# Substitutions in a minibinder against a Kangiella carboxymuconolactone decarboxylase family protein

The target is a carboxymuconolactone decarboxylase family protein from Kangiella.

Target sequence: MSLFESHTVDSAPEGSKEILEGAQKQLGFLPNLYANLAEAPQTLKAYMQLSDLMENSSFSAEEQEVIFLTASVENGCEFCVAAHSVIAKKMVGVAEDIVNAIRDRDDTDSDKINALIRFTQGVIQDRGWVDEKAVKTFLEAGFTKQQVLEVVLGVAMKTISNYTNHITGTETNKEFQAEAWSKDS

Starting binder sequence: SDEFEEELREELREVLDAFMERIEEAGEELNDEEFQSAYKSFDRAIEEIAEDFIEEYGSEEAEEIAKKLAQEYMREFYRFMRKFFFAWLFKQ

Here is the predicted structure of the unmutated complex.
Amino acid sequence: MSLFESHTVDSAPEGSKEILEGAQKQLGFLPNLYANLAEAPQTLKAYMQLSDLMENSSFSAEEQEVIFLTASVENGCEFCVAAHSVIAKKMVGVAEDIVNAIRDRDDTDSDKINALIRFTQGVIQDRGWVDEKAVKTFLEAGFTKQQVLEVVLGVAMKTISNYTNHITGTETNKEFQAEAWSKDS
Amino acid sequence: SDEFEEELREELREVLDAFMERIEEAGEELNDEEFQSAYKSFDRAIEEIAEDFIEEYGSEEAEEIAKKLAQEYMREFYRFMRKFFFAWLFKQ
């Protein structure tokens, strides 16, 4: 039993209503994450704005999903791992073996994708205290200094969603259950 | 120049509109493979237009414009596809 209400457009605080209406029209349903975020209109707004900024980043859609999935596995967010697995596999077309490797904390066959995974993990694990060697390794894999900081943007975005889901006990929408995932200790 | 940029925008917009119309007409009949194919086909079409533009004009300016606009139209198609993707997913 969660202490937090899973809002509808009607029950949501006034500052969240327009955002929820827009998301529902754009997606065709209201994700449970957004229903829970709606309790804090500014947090919901921040998440939506960061999502838009990540979409406009210099990363491809595939690279964006790699960052989101990696961060969500690292933070142990069952909702977001399921959601991003569906999006990555079914909408974006990320290879299933890449998605499954990230979910299982394995290497992929791509050195460049592995470098992105490892750098994202390092940013989260060390709370930004990555060393110069880690940055150089990421750059040598073919990424840019702009992308170093865009990983930080993606991590910030997923911190909002992953932590909200932990605190509010967000249930994974049935639409994502095909890719259900359980964190391991 | 701005005229090259506007010419490229018109080509990309025509392709975007054609793909969106096809998806709207297919509606509820799209399956997983058709959905992924549409996204990949759009991505390939945008890349081909961008590459042809870069080859035709052959400058760093042309390359920068092509990259910027390809990303812009990919984002617009992606947002369009999200609604149809999730609506389709609910019916499975």

Every structure and binding outcome described here is computed, not measured.

## p.Lys83Leu and p.Phe85Tyr

With p.Lys83Leu and p.Phe85Tyr in the binder's third helix, binding is expected to decrease relative to the starting design, our first baseline. Neither design is placed reliably on the target, so contacts cannot explain the decline. Both substitutions are dropped.

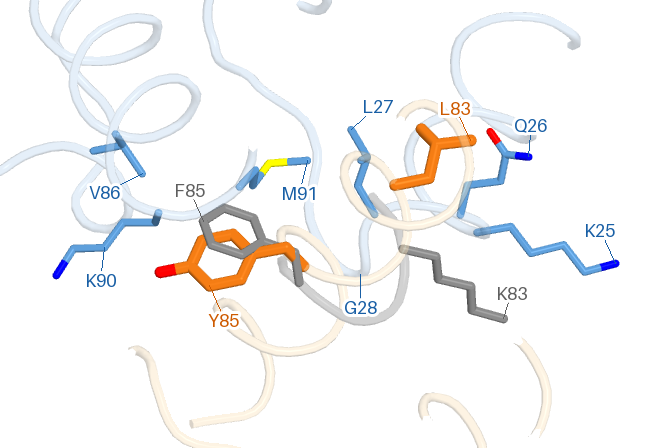
Binder substitutions p.Lys83Leu and p.Phe85Tyr near target Gln26, Leu27, Lys90 and Met91, with old side chains gray, new ones orange and target residues blue. Throughout, dashed lines are the polar contacts of just the one model drawn; the description keeps to bonds found in a majority of the models.

## p.Arg79Lys

Introduced into binder helix 3, p.Arg79Lys gives a predicted affinity that is roughly conserved. The positive charge remains, and the binding geometry is still uncertain. The baseline stays.

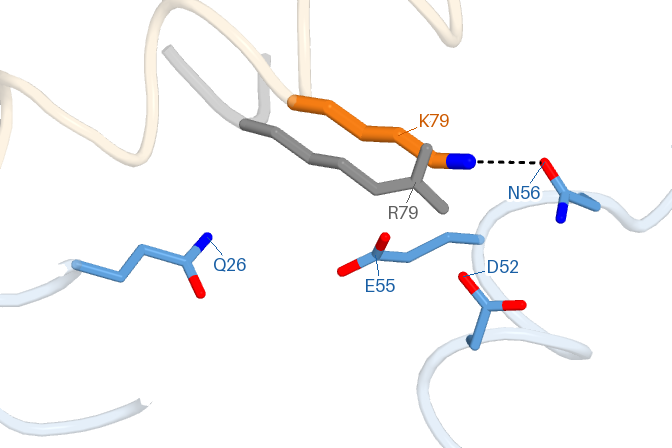
Binder p.Arg79Lys beside target Gln26, Asp52, Glu55 and Asn56.

## p.Gln36Asp and p.Lys40Asp

According to the structural model, combining p.Gln36Asp and p.Lys40Asp decreases binding. Binder helix 2 becomes more negative, but without a dependable complex before or after, the cause is unclear. The mutant is set aside.

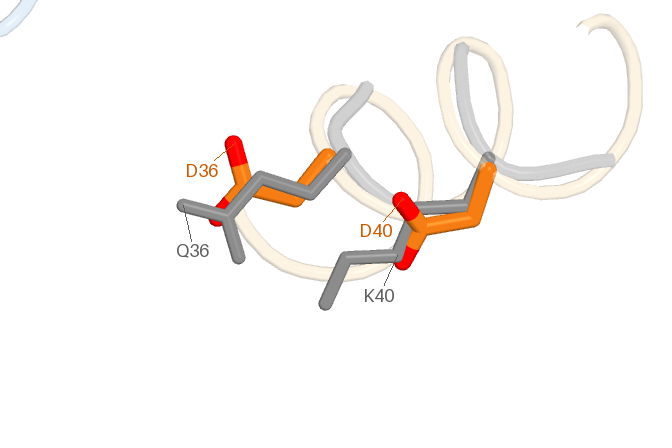
Binder p.Gln36Asp and p.Lys40Asp, with the old binder superimposed on the new pose and no target residue near enough to draw.

## p.Phe90Ala

In terms of predicted binding, the p.Phe90Ala mutant is improved. A credible complex now emerges, in which binder Ala90, near the end of helix 3, rests against target loop residues Gly28 and Phe29. A methyl group plausibly lets the helix approach where a phenyl ring would crowd it. This mutant becomes the baseline.

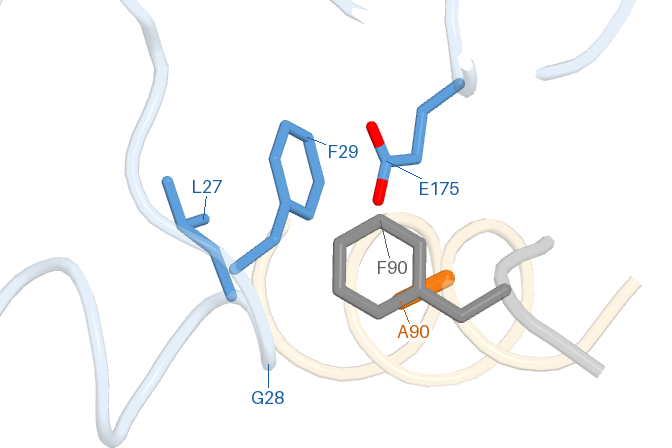
Binder p.Phe90Ala beside target Leu27, Gly28, Phe29 and Glu175.

## p.Arg79Tyr and p.Ala87Glu

Relative to the baseline, p.Arg79Tyr with p.Ala87Glu is predicted to strongly disfavor complex formation. In baseline helix 3, Arg79 forms a salt bridge with target Glu55 and a hydrogen bond to target Asn56, while binder Ala87 and target Leu27 hydrogen-bond through their backbones. The mutant has no reliable placement and is discarded. Losing a cation that faces an acidic patch may contribute, as may the added carboxylate.

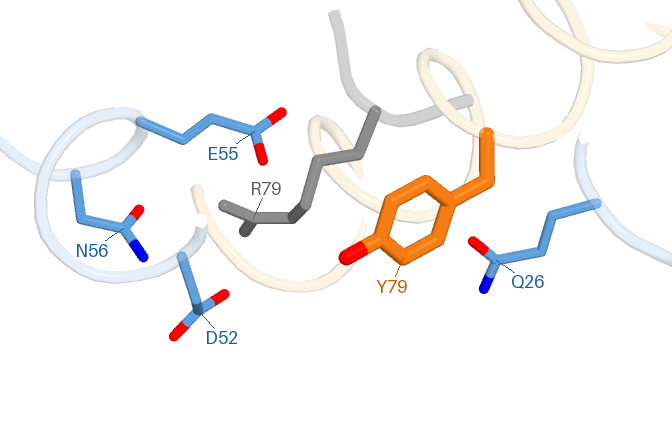
Binder p.Arg79Tyr beside target Gln26, Asp52, Glu55 and Asn56.

## p.Gln71Lys, p.Arg79Lys and p.Arg82Lys

Under p.Gln71Lys, p.Arg79Lys and p.Arg82Lys, all in helix 3, the binder's computed affinity moves upward. Binder Lys82 preserves the arginine's salt bridge to target Glu55 and adds contact with target Met91, a suitable partner for lysine's methylene groups. However, binder position 71 still only grazes target Ser58, and position 79 trades its salt bridge and hydrogen bond for marginal contact. The contacts therefore explain the gain only partly. All three lysines carry forward.

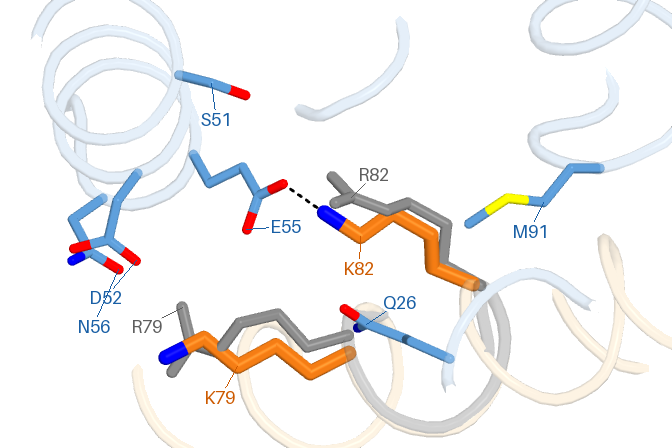
Binder p.Arg79Lys and p.Arg82Lys near target Asp52, Glu55, Asn56 and Met91.

## p.Gln36Thr, p.Tyr39Phe and p.Ala87Gln

Once p.Gln36Thr, p.Tyr39Phe and p.Ala87Gln are made, binding is expected to increase relative to the baseline. In binder helix 2, Thr36 gives up glutamine's hydrogen bond to the target Lys89 backbone and lies against target Lys90, Met91 and Gly93. Binder Phe39 keeps tyrosine's nonpolar contacts with target Ala61 and Val92.

In helix 3, binder Ala87 only skims target Leu27, whereas Gln87 fits against target Gln26 and Leu27. It also hydrogen-bonds to the target backbone at Lys25 and Gln26 and, through its own backbone, at Leu27. An amide suits such exposed peptide groups, although no substitution can be credited alone. All three join the baseline.

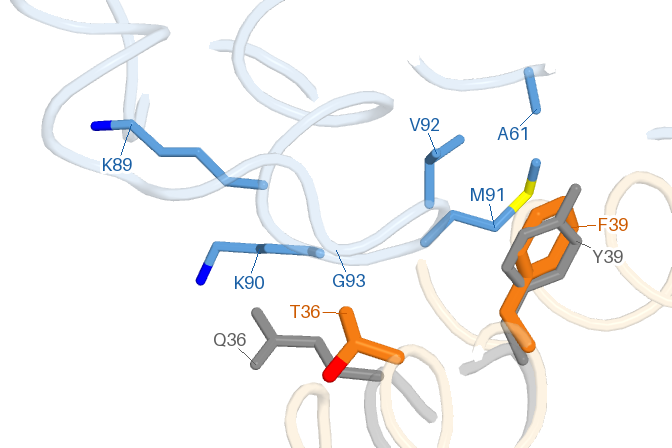
Binder p.Gln36Thr and p.Tyr39Phe near target Ala61 and Lys89 through Gly93.

## p.Lys82Asn, p.Phe86Val and p.Gln87Met

Introduced into binder helix 3, p.Lys82Asn, p.Phe86Val and p.Gln87Met give a predicted affinity that is severely compromised. In the baseline, binder Lys82 pairs with target Glu55, and binder Phe86 nestles among target Leu27, Phe29, Ile87 and Phe176. Asparagine lacks the charge, valine has much less hydrophobic bulk, and methionine cannot reproduce the amide hydrogen bonds of binder Gln87. Any of these losses could explain why the mutant no longer docks convincingly. It is rejected.

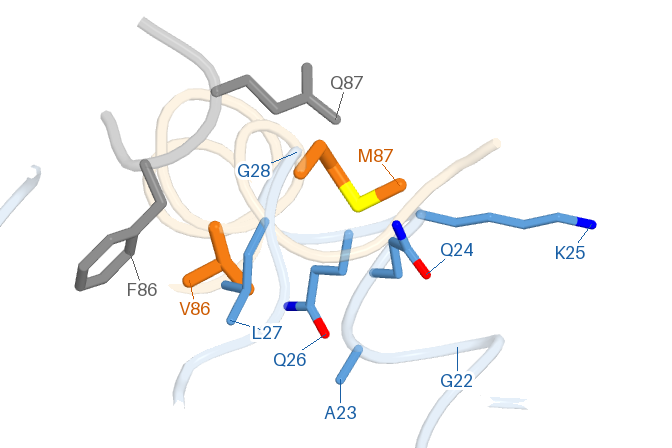
Binder p.Phe86Val and p.Gln87Met, overlaid on the earlier design's pose, near target Gly22 through Gly28.

## p.Tyr78Arg

According to the structural model, p.Tyr78Arg greatly decreases binding. Binder Tyr78, in helix 3, lies against target Glu55, Ala61 and Met91. Arginine exchanges these contacts for a hydrogen bond to the target Val92 backbone. Binder Lys79 gains contacts with target Glu55 and Asn56, but binder Thr36 loses target Lys90, Met91 and Gly93. A ring apparently suits this partly nonpolar site better than a flexible cation, so tyrosine stays.

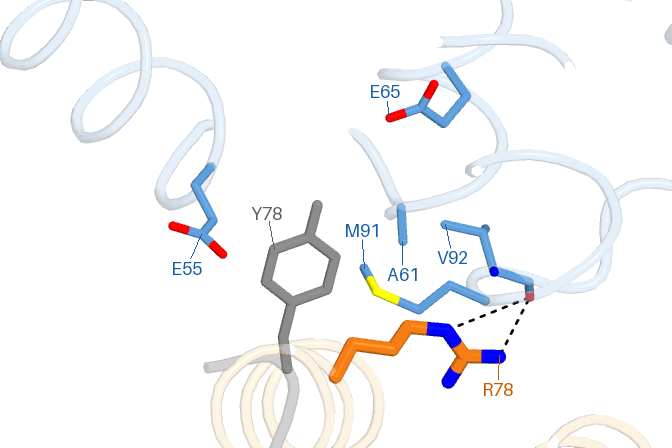
Binder p.Tyr78Arg among target Glu55, Ala61, Glu65, Met91 and Val92.

## p.Lys68Arg and p.Arg75Val

For the mutant with p.Lys68Arg and p.Arg75Val in helix 3, modelled binding is improved. Binder position 68 has no persistent target contact with either side chain. Binder Val75 loses arginine's hydrogen bond to target Asn56 but stays against that residue. Meanwhile, binder Lys71 gains contact with target Asn56 and hydrogen bonds to the target backbone at Glu55 and Phe59. The smaller valine may make room for this lysine one turn away, though its effect is not isolated. Both substitutions are kept.

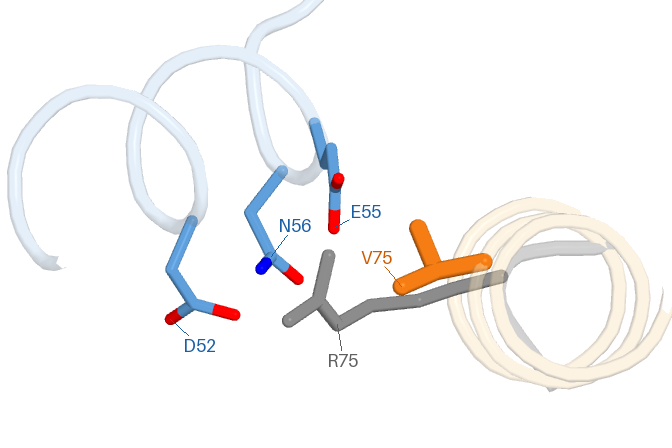
Binder p.Arg75Val beside target Asp52, Glu55 and Asn56.

## p.Lys79Met, p.Phe85Leu and p.Leu89Tyr

Relative to the baseline, p.Lys79Met, p.Phe85Leu and p.Leu89Tyr together are predicted to disfavor complex formation heavily. In the current baseline, binder Lys79 forms salt bridges with target Asp52 and Glu55. Further along helix 3, binder Phe85 covers target Val86, Lys90 and Met91, and binder Leu89 meets target Glu175 and Phe176. Removing the charge while reshaping both hydrophobic side chains may be why no trustworthy complex forms. None is retained.

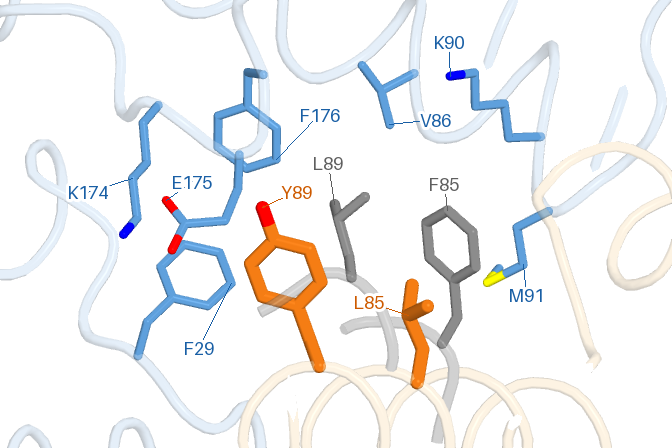
Binder p.Phe85Leu and p.Leu89Tyr, overlaid on the earlier design's pose, near target Val86, Lys90, Met91, Glu175 and Phe176.

## p.Asp32Pro, p.Tyr78His and p.Phe85Leu

Under p.Asp32Pro, p.Tyr78His and p.Phe85Leu, the computed affinity hardly moves. Binder Pro32, in helix 2, touches target Lys90 without aspartate's salt bridge. Binder His78 only brushes target Ala61 and Met91, and binder Leu85 retains just target Lys90. Contacts also shift elsewhere: binder Leu89 loses target Phe176, for example, while binder Phe39 gains target Met91 and binder Val75 and Lys79 settle against target Glu55. These gains may offset the losses. The baseline is unchanged.

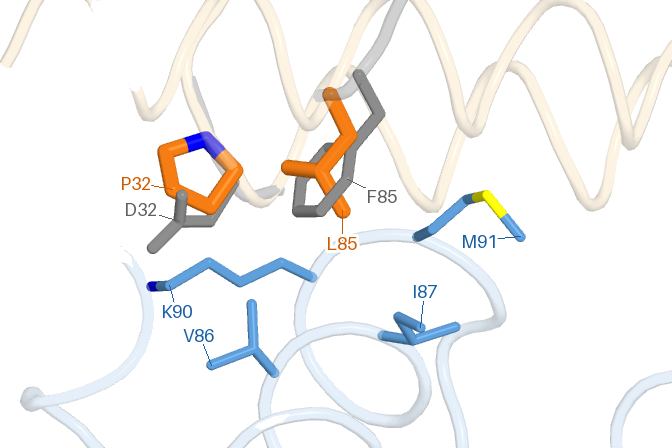
Binder p.Asp32Pro and p.Phe85Leu near target Val86, Ile87, Lys90 and Met91.

## p.Glu29Arg, p.Tyr78His and p.Lys83Gln

With p.Glu29Arg, p.Tyr78His and p.Lys83Gln in place, binding is expected to stay about level with the baseline. Binder loop position 29 makes no lasting target contact in either form, and binder Gln83 meets target Gln26 as lysine does. Binder His78 again loses most of tyrosine's contacts, while binder Phe39 again picks up target Met91, perhaps compensating. The mutant is not adopted.

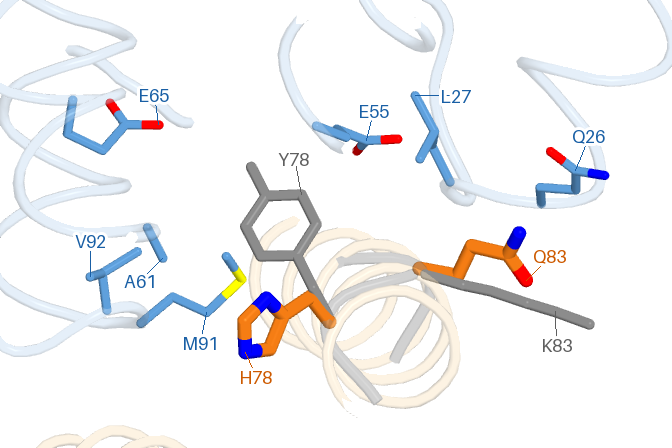
Binder p.Tyr78His and p.Lys83Gln near target Gln26, Glu55, Ala61 and Met91.

## p.Lys40Arg, p.Tyr78Phe and p.Lys79Tyr

Introduced together, p.Lys40Arg, p.Tyr78Phe and p.Lys79Tyr give a predicted affinity that is compromised. In helix 2, binder Arg40 loses lysine's hydrogen bond to the target Gly93 backbone. Binder Tyr79 cannot form the salt bridges to target Asp52 and Glu55. Since binder Phe78 keeps tyrosine's partners, the lost polar interactions are the likelier cause. The baseline stands.

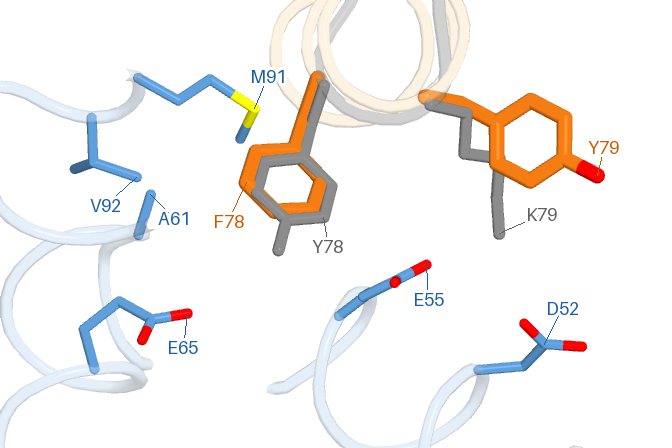
Binder p.Tyr78Phe and p.Lys79Tyr near target Asp52, Glu55, Ala61 and Met91.

## p.Phe35Trp, p.Lys82Ala and p.Ala90Met

According to the structural model, combining p.Phe35Trp, p.Lys82Ala and p.Ala90Met sharply decreases binding. Binder position 35, in helix 2, stays at the fringe of target Lys90 and Met91. Binder Ala82 keeps target Met91 but loses the salt bridge to target Glu55, and binder Met90 touches target Phe29 and Glu175 but no longer Gly28.

Despite some new contacts elsewhere, binder Gln87 loses its hydrogen bonds to target Lys25 and Gln26. Bulk at binder position 90 may disturb the helix end, consistent with the earlier phenylalanine, but the lost charge could also matter. The mutant is discarded.

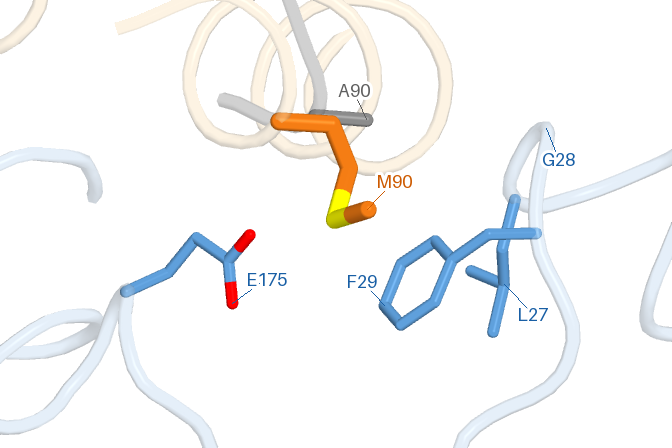
Binder p.Ala90Met beside target Leu27, Gly28, Phe29 and Glu175.

## p.Lys83Gln

In predicted binding, the p.Lys83Gln mutant is essentially unchanged. Either side chain extends from binder helix 3 to lie against target Gln26, suggesting that this contact needs no charge. Lysine remains in the baseline.

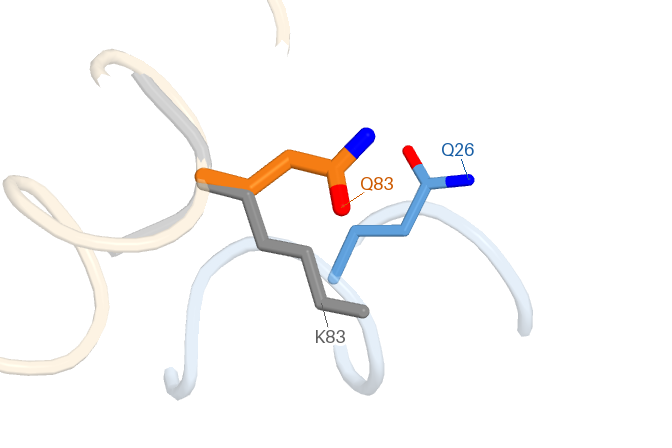
Binder p.Lys83Gln beside target Gln26.

## p.Phe35Leu, p.Lys40Ile and p.Phe85His

Relative to the baseline, p.Phe35Leu, p.Lys40Ile and p.Phe85His are predicted to strongly disfavor complex formation. The mutant cannot be positioned with confidence, so the reasons are inferred from the baseline, where binder Phe35 is peripheral. Binder Ile40 lacks a side-chain donor for the target Gly93 backbone, and binder His85 would bring a polar ring to the nonpolar target Val86 and Met91. All three substitutions are dropped.

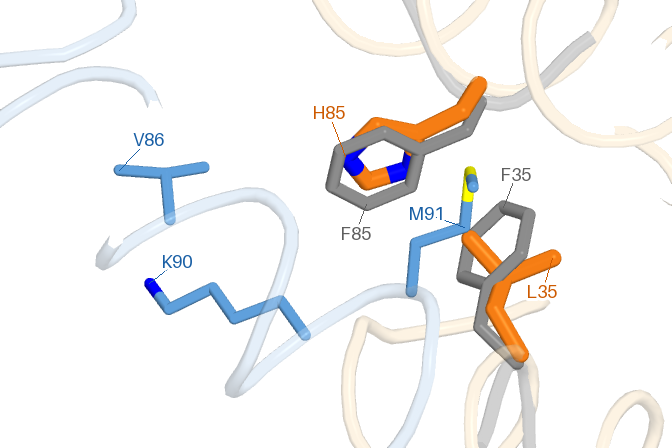
Binder p.Phe35Leu and p.Phe85His, overlaid on the earlier design's pose, near target Val86, Lys90 and Met91.

## p.Glu21Arg

Under p.Glu21Arg, the modelled affinity stays about where it is. Neither side chain at this position in binder helix 1 consistently reaches the target, which probably explains why charge reversal is tolerated. The substitution is not carried forward.

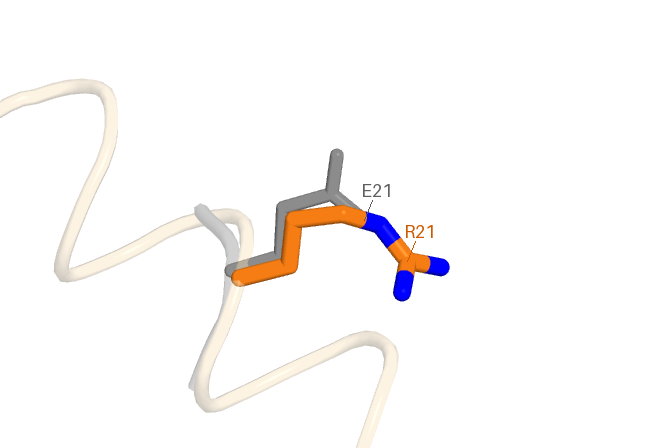
Binder p.Glu21Arg, with no target residue close enough to show.

## The final design and what the target wants

The best design overall is the baseline established by p.Lys68Arg and p.Arg75Val. It also carries p.Gln36Thr, p.Tyr39Phe, p.Gln71Lys, p.Arg79Lys, p.Arg82Lys, p.Ala87Gln and p.Phe90Ala. Its predicted binding is far better than that of the starting design, and its interface is modelled with confidence.

Final binder sequence: SDEFEEELREELREVLDAFMERIEEAGEELNDEEFTSAFKSFDRAIEEIAEDFIEEYGSEEAEEIAKRLAKEYMVEFYKFMKKFFFQWLAKQ

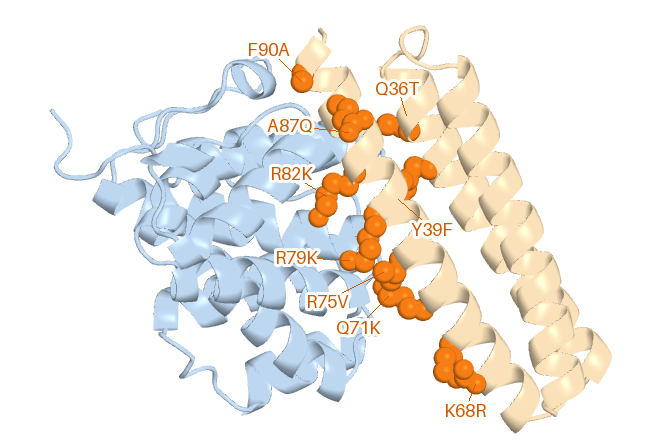
The whole final complex, with the target pale blue, the binder pale orange and side chains that differ from the start as orange spheres.

The predictions favor an interface carried mainly by binder helix 3. Its lysines at 79 and 82 complement the acidic patch of target Asp52 and Glu55, while binder Lys71 and Gln87 donate hydrogen bonds to the target backbone. Nonpolar contact comes from a compact residue at binder position 75, aromatic rings at 78, 85 and 86, and leucine at 89. The clearest isolated gain comes from a small side chain at binder position 90, facing target Gly28 and Phe29. Binder helix 2 supports this by engaging target Lys90 through Gly93 with an acid at 32, threonine at 36, a ring at 39 and lysine at 40.

Binder positions 21, 29 and 83 tolerate the changes tried, and Pro32, His78 and Leu85 are tolerated in combination. The predictions argue against arginine at binder position 78 and bulk at 90. Less certainly, because the evidence comes from combined substitutions, they also discourage removing the positive charge at binder positions 40, 79 or 82, placing a polar ring at 85, shrinking Phe86 or giving up the amide of Gln87.